# Lab notebook: a nanobody against a YdcH family protein

## Sequences

The target was a YdcH family protein from Thaumasiovibrio, possibly one domain of it.

Target sequence: MLGEKHDLVTDFPHFSERIAEMRQQNADFKEMSQQYDDLDKQIRVLELNDSPISDMAFNRLKKHRAHLKDRLYHMLTH

The binder was a nanobody (VHH), and its starting design served as the first incumbent.

Starting design: QVQLVESGGGLVQPGRSLRLSCAASGYPVSFIYMAWYRQAPGKQRELVASIKIGGSTNYADSVKGRFTISRDNGKNTVYLQMNSLKPEDTAVYYCNVKFYDYWGQGTQVTVSS

Backbone model:
Amino acid sequence: MLGEKHDLVTDFPHFSERIAEMRQQNADFKEMSQQYDDLDKQIRVLELNDSPISDMAFNRLKKHRAHLKDRLYHMLTH
Amino acid sequence: QVQLVESGGGLVQPGRSLRLSCAASGYPVSFIYMAWYRQAPGKQRELVASIKIGGSTNYADSVKGRFTISRDNGKNTVYLQMNSLKPEDTAVYYCNVKFYDYWGQGTQVTVSS
């Protein structure tokens, strides 16, 4: 079983309706939010197992997730 | 630390094929969305093809049926197979980690008789 998920709706519960609207209205937002959720799932899978990738590569995935989260938040609030 | 190196470009006649490679270091291509873009002189950079974590792909209408994006996780490399090349495919081709600032230098593709 995967650990606690941090998908976009879980991270921004007050924006659930706005997220749904943006996914329908903005193709880049839709795809970026999907990449965020997919990447979060992959990071959680790696955390549950002895990761087959280096600590450096794993940290880059986490930084990528944080970068996507910041961009999505910016789009949600502007 | 993250490097994307495009290769495989060249001058080819219309109707011929090329395979572009994007070798990534420092970033596992199987865990992210990767994309190919192209930019012709005087035009905006445009998305050509993308591949998602699960392997599903997306293509620009102008290349559907002719181009195929794929990846080899063992070599940490993403490919663009370009068949039935046309003069309008002439451009510098870039690979990129989609929605992030990891860009390669690009590789020139010129389709001319």

Both chains are numbered sequentially, so binder positions do not follow an antibody numbering scheme. Nothing described here was made or tested in a laboratory: the structures and the effects on binding are all computed.

## The site

The modelled site lay mostly on helices of the target. Its acidic part included D28, E31 and D38, with Q34, Q35 and Q42 nearby. L46, A57 and L61 offered greasier surface, and R60, H64, H67 and R71 added basic and aromatic character.

All three binder loops took part. In CDR1, F31 lay against target Q42, L46 and L61, while Y33 packed on E31 and Q35 and hydrogen-bonded to D38. In CDR2, K52 rested on E31 and I53 on D38 and Q42. In CDR3, K98 formed a salt bridge with E31, F99 packed on D28, E31 and M32, and Y100 sat against H64 and H67.

## Y33H + Y100Q

This design changed two tyrosines. Y33 packed on target E31 and Q35, with a hydrogen bond to D38 and another from its backbone to Q35. Y100 packed on H64 and H67. The mutations put histidine at 33 and glutamine at 100.

The pair ranked worse, and the starting design remained the incumbent. The model did not place the variant confidently, so its new contacts could not be read. Replacing two large phenol side chains probably cost packing, but the shares of the two mutations cannot be separated.

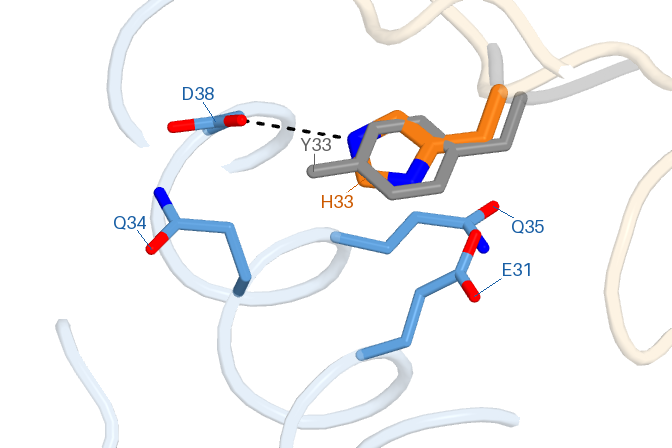
Close-up of Y33H, with the old side chain in gray, the new one in orange and target residues E31, Q34, Q35 and D38 in blue. Each close-up shows one of several predicted models, with close polar atoms joined by dashes; the text goes by what most predictions agree on, which may be fewer bonds.

## F99Y + Y100L

F99 packed on target D28, E31 and M32, and its backbone hydrogen-bonded to R71. Its neighbor Y100 lay against H64 and H67. Here F99 gained a hydroxyl by becoming tyrosine, and Y100 became leucine, greasy but not aromatic.

The predicted effect was neutral, and the incumbent stayed. Y99 kept the contacts of F99 and added a hydrogen bond to E31, while L100 still packed on both histidines. The largely preserved packing may explain the level result; the extra hydrogen bond brought no visible net gain.

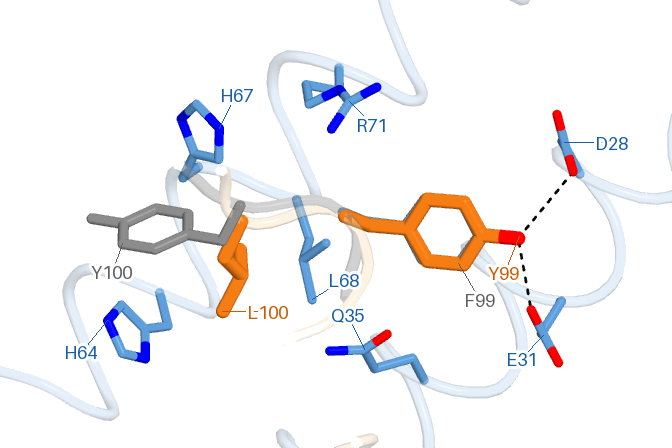
Close-up of F99Y and Y100L, with target residues including D28, E31, H64, H67 and R71.

## Y33N

Position 33 was changed again, this time alone. The incumbent's Y33 still packed on E31 and Q35 and bonded to D38. Asparagine kept a polar side chain but was much smaller and had no ring.

This design ranked lower than the incumbent and was not carried forward. No trustworthy placement emerged for N33. Because nothing else changed, the loss belongs to this mutation, and the likely reason is that polarity alone could not replace the tyrosine's aromatic bulk.

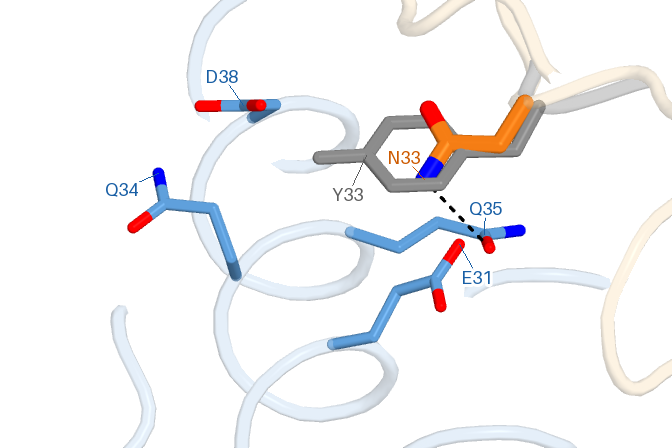
Close-up of Y33N, with target residues E31, Q34, Q35 and D38.

## Y27F + K52E

Y27 packed on target R60 and H64 and hydrogen-bonded to H64. K52 packed on E31. The mutations removed the hydroxyl at 27 and reversed the charge at 52, from lysine to glutamate.

The predicted effect was negative, so both original residues stayed. The model gave no dependable view of the new contacts. An acidic side chain near the target's E31 would be expected to repel it, though losing the Y27 hydroxyl may also have contributed.

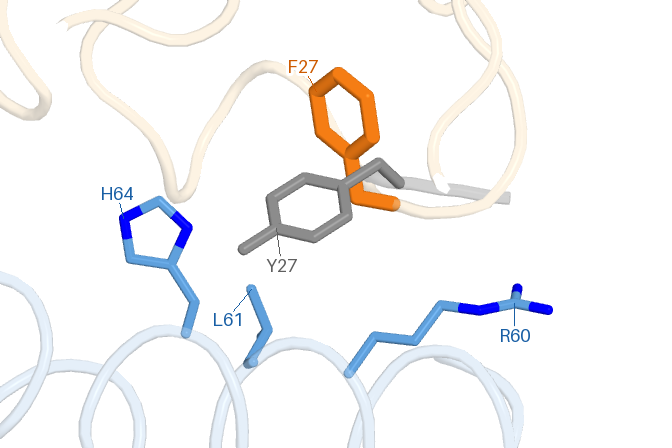
Close-up of Y27F, the variant laid onto the earlier design's pose, with target residues R60, L61 and H64.

## F31Y + I32F

F31 packed on target Q42, L46 and L61. Next to it, I32 made only slight contact with Q35, L61 and H64. The design put tyrosine at 31 and phenylalanine at 32.

It ranked better and became the new incumbent, carrying both mutations forward. Y31 kept the contacts of F31, while F32 now packed properly on L61 and H64. Elsewhere, the binder's V2 gained packing on R60, and Y100 lost its contact with H67. The larger aromatic side chain at 32 probably helped, but the pair was never split.

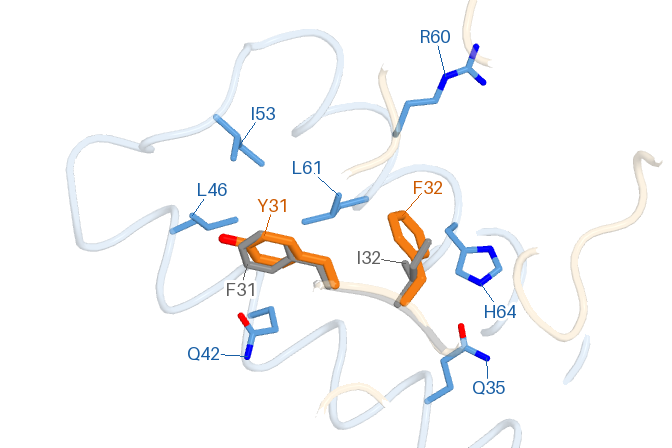
Close-up of F31Y and I32F, with target residues including Q42, L46, R60, L61 and H64.

## F32S + K98H

The new F32 packed on target L61 and H64. K98 packed on E31, formed a salt bridge with it, and hydrogen-bonded to Q35 through its backbone. This design replaced them with serine and histidine.

The combination was expected to reduce affinity, and the incumbent was kept. The binder settled in a different pose, where S32 and H98 each only grazed Q42. Losing a greasy ring and a dependable positive charge together plausibly weakened the original arrangement, but with both changed at once, neither can be singled out.

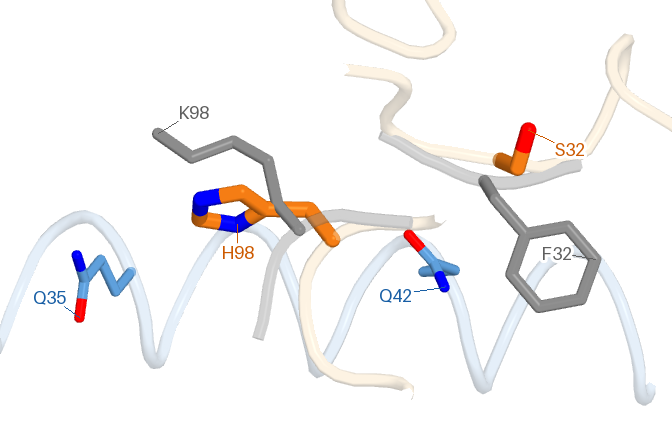
Close-up of K98H and F32S, the old binder laid onto the new pose, with target residues Q35 and Q42.

## V97I

V97, in CDR3, packed on target H64. Isoleucine keeps the same branched, greasy character and is slightly larger. This was the only mutation in the design.

The predicted effect was positive, and V97I joined the incumbent. I97 still packed on H64. The backbone of G26 gained a hydrogen bond to R60, while K52 no longer packed on E31. A little more greasy surface against H64 is the simplest explanation, though the listed contacts changed only modestly.

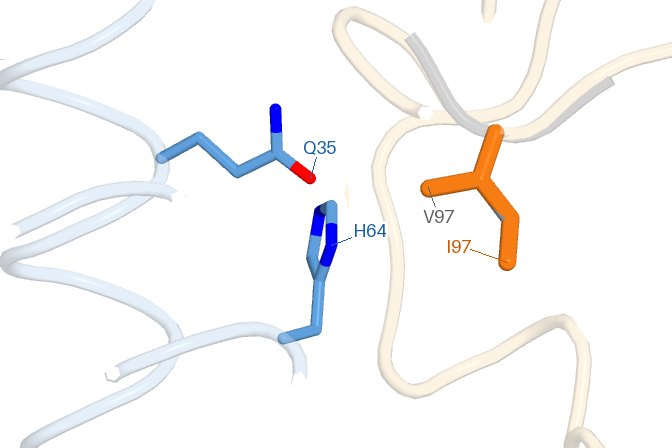
Close-up of V97I, with target residues Q35 and H64.

## Y33L + K52N

In this incumbent, Y33 packed on target E31, Q34, Q35 and D38 and hydrogen-bonded to D38. K52 hydrogen-bonded to Q34. Leucine at 33 kept bulk but lost the ring and hydroxyl; asparagine at 52 was polar but shorter and uncharged.

The design ranked far lower, and neither mutation was retained. Its placement was too uncertain to show what the new residues touched. Leucine cannot form the hydrogen bond Y33 made to D38, which fits the loss, although K52N may have added to it.

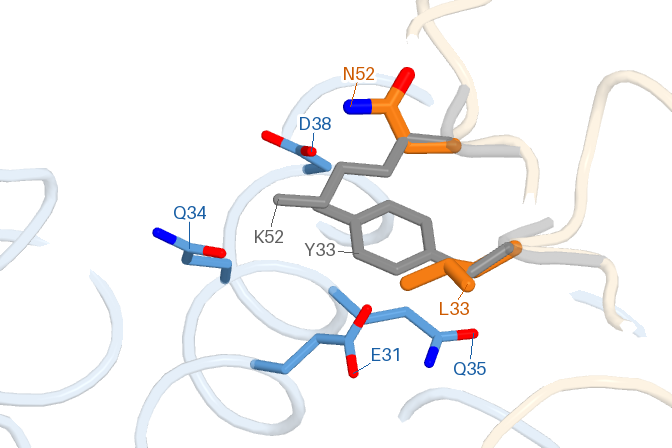
Close-up of Y33L and K52N, the variant laid onto the earlier design's pose, with target residues E31, Q34, Q35 and D38.

## K98H + D101P

K98 again held its salt bridge to target E31 and its backbone hydrogen bond to Q35. D101 only brushed H67 and R71. The mutations were histidine at 98 and proline at 101.

A large drop in the ranking followed, leaving the incumbent unchanged. The model offered no reliable pose. Histidine is a weaker carrier of positive charge than lysine, so a poorer match to E31 is likely, but proline also constrains a backbone and its share is unknown.

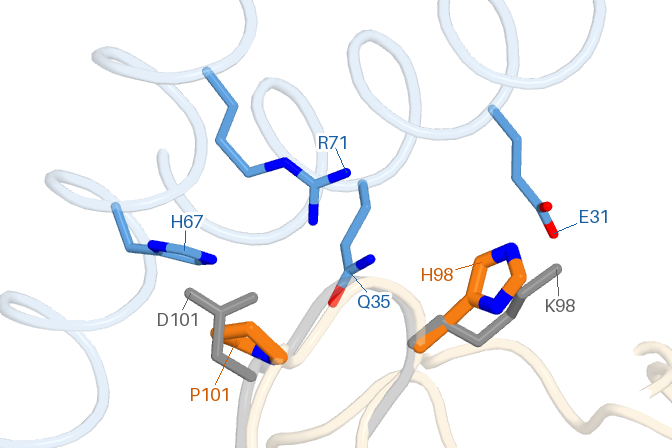
Close-up of K98H and D101P, the variant laid onto the earlier design's pose, with target residues E31, Q35, H67 and R71.

## Y31F + K98F

Y31 packed on target Q42, L46, I53 and L61. K98 kept its salt bridge to E31. Both became phenylalanine, which removed a hydroxyl at 31 and a positive charge at 98.

This design ranked far worse, so Y31 and K98 stayed. No confident arrangement was found. Since phenylalanine had occupied position 31 in the starting design, the lost charge opposite E31 is the more likely cause, though the two mutations were not tested apart.

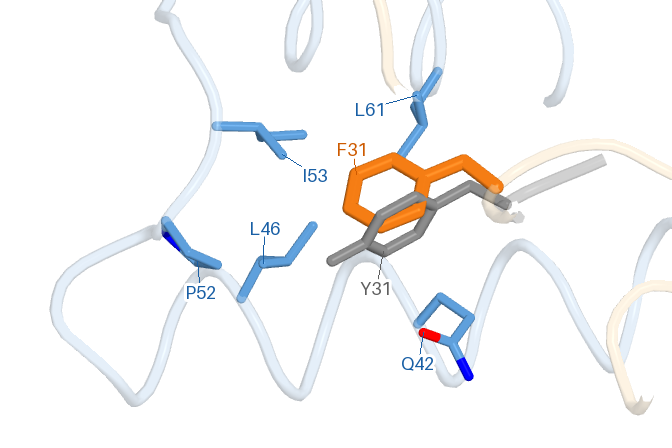
Close-up of Y31F, the variant laid onto the earlier design's pose, with target residues Q42, L46, P52, I53 and L61.

## I53F

The binder's I53, in CDR2, packed on target D38 and Q42. Phenylalanine offered a larger, aromatic side chain at the same position, with no other mutation.

The ranking hardly moved, and the incumbent was kept. F53 packed on Q42 but no longer on D38, while the side chain of Y33 gained a hydrogen bond to the backbone of Q34. These small exchanges may have balanced out; extra greasy bulk brought no clear benefit here.

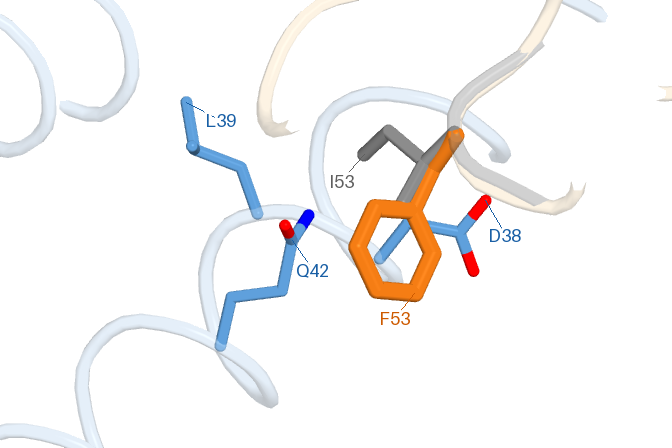
Close-up of I53F, with target residues D38, L39 and Q42.

## Y31S

Y31 still lay against target Q42, L46, I53 and L61. Serine kept a hydroxyl but removed the ring and most of the side chain's size. The mutation was made alone.

It was expected to reduce affinity greatly, and Y31 remained. The variant could not be placed well enough to read new contacts. With only one residue changed, the loss can be assigned to it, probably because serine was too small to cover the greasy patch around L46 and L61.

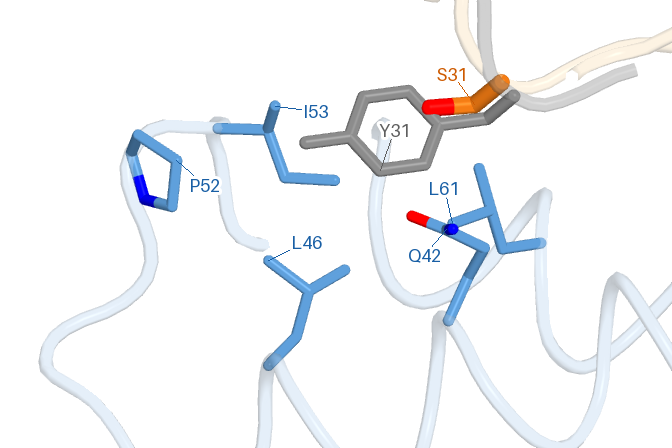
Close-up of Y31S, the variant laid onto the earlier design's pose, with target residues Q42, L46, P52, I53 and L61.

## S30I + K98R

S30 made no steady contact with the target. K98 formed its salt bridge to E31, with a backbone hydrogen bond to Q35. The design introduced isoleucine at 30 and arginine at 98, the latter keeping the positive charge.

It ranked higher, and both mutations were carried forward. I30 still had no steady contact, whereas R98 formed salt bridges with both D28 and E31 and kept the bond to Q35. Y33 gained a side-chain hydrogen bond to the backbone of Q34, and P28 lost its packing on L61. Engaging a second acidic residue probably favored R98, but S30I was not isolated.

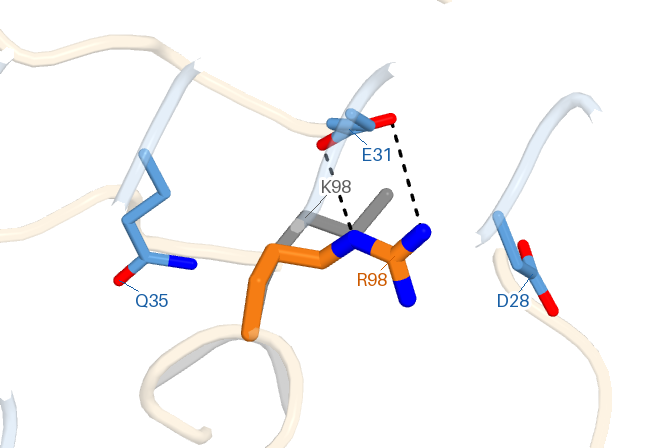
Close-up of K98R, with target residues D28, E31 and Q35.

## G26L

G26 touched the target through a backbone hydrogen bond to R60. Leucine added a greasy side chain where there had been none. No other position changed.

The design ranked about level with the incumbent, which stayed in place. L26 packed on R60, but the backbone hydrogen bond was gone; P28 regained packing on L61. One kind of contact seems to have replaced another without net advantage.

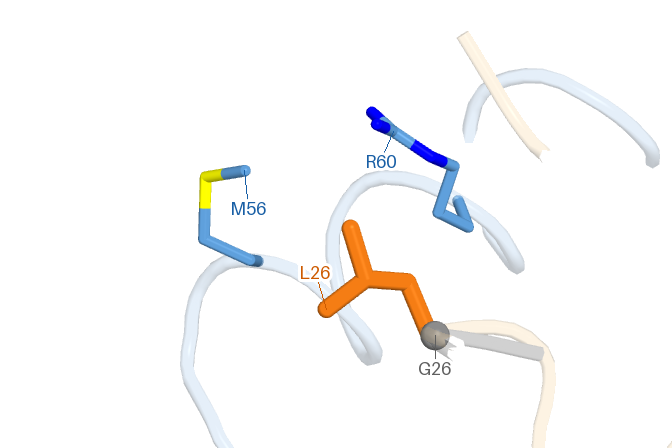
Close-up of G26L, with target residues M56 and R60.

## P28A + I53S

P28 packed on target A57, and the binder's I53 on D38 and Q42. Both were trimmed: proline to alanine, and isoleucine to the small, polar serine.

The predicted effect was positive, and both mutations entered the incumbent. A28 and S53 made only slight contact with their old partners. Elsewhere F32 gained packing on R60, the backbone of Y33 bonded to Q35, and that of R98 added H64. The backbone bond from G26 to R60 and the packing of F99 on R71 were lost. The gains may outweigh the losses, but the contacts do not clearly explain the result or separate the two mutations.

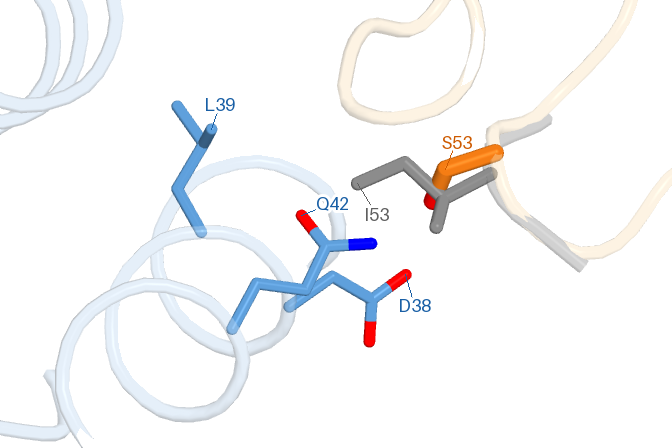
Close-up of I53S, with target residues D38, L39 and Q42.

## I97T + R98L

I97 packed on target H64. R98 made salt bridges with D28 and E31, and its backbone hydrogen-bonded to Q35 and H64. Threonine at 97 was more polar, and leucine at 98 was greasy and uncharged.

The design ranked far lower, and the incumbent stood. The new side chains had no dependable placement. Leucine could not form salt bridges with the two acidic residues, a likely major loss, though I97T may also have hurt.

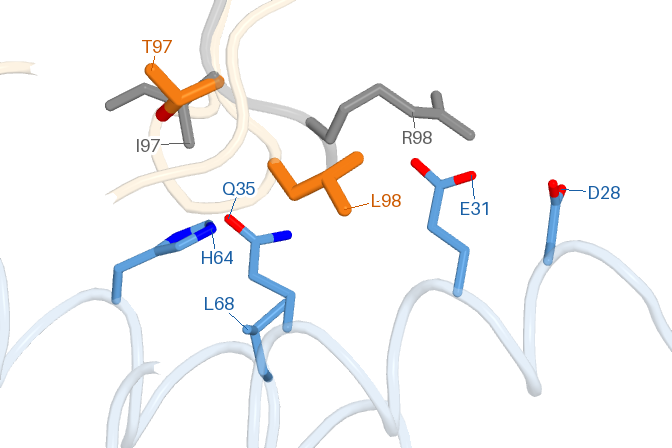
Close-up of R98L and I97T, the variant laid onto the earlier design's pose, with target residues D28, E31, Q35, H64 and L68.

## The final design

The best design was therefore the incumbent from P28A + I53S. It carried P28A, S30I, F31Y, I32F, I53S, V97I and K98R, and ranked far better than the start, with a confidently predicted interface.

Final design: QVQLVESGGGLVQPGRSLRLSCAASGYAVIYFYMAWYRQAPGKQRELVASIKSGGSTNYADSVKGRFTISRDNGKNTVYLQMNSLKPEDTAVYYCNIRFYDYWGQGTQVTVSS

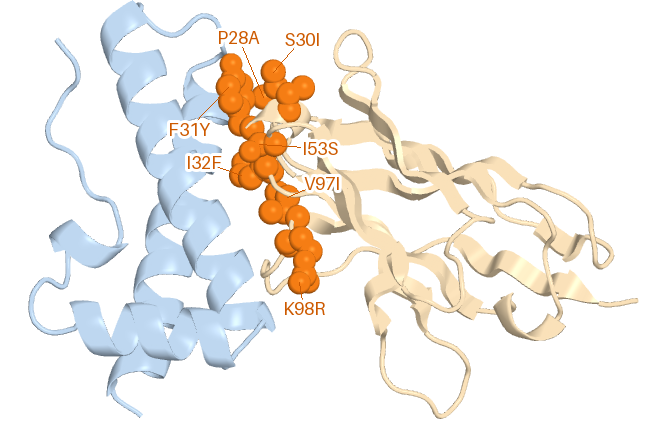
The whole final complex, with the target in pale blue, the binder in pale orange and the side chains that differ from the start as orange spheres.

## What this target wants from a binder

The predictions favor a positive charge at binder position 98, facing target D28 and E31. Arginine appeared in the best design and lysine was workable; histidine, phenylalanine and leucine all appeared in losing designs, though always beside another mutation.

Position 33 favors tyrosine, which combines an aromatic ring with hydrogen bonding near D38. Asparagine ranked worse there alone, while histidine and leucine did so in pairs. Position 31 needs a large aromatic side chain against Q42, L46 and L61: serine alone was strongly disfavored, and any advantage of tyrosine over phenylalanine remains unproven.

Phenylalanine at 32 and isoleucine at 97 suit the greasy and aromatic surface around L61 and H64. The support is clearer for isoleucine, which improved on valine by itself. Position 99 accepts phenylalanine or, on the evidence of a paired test, tyrosine.

Bulk is less useful at 53, where phenylalanine gave no gain and serine appeared in an improved pair, or at 26, where leucine changed little. The main things to avoid are losing the positive charge at 98 and shrinking the aromatic residues at 31 and 33. An acidic residue at 52, near E31, also looks unwise, though that warning rests on a paired test.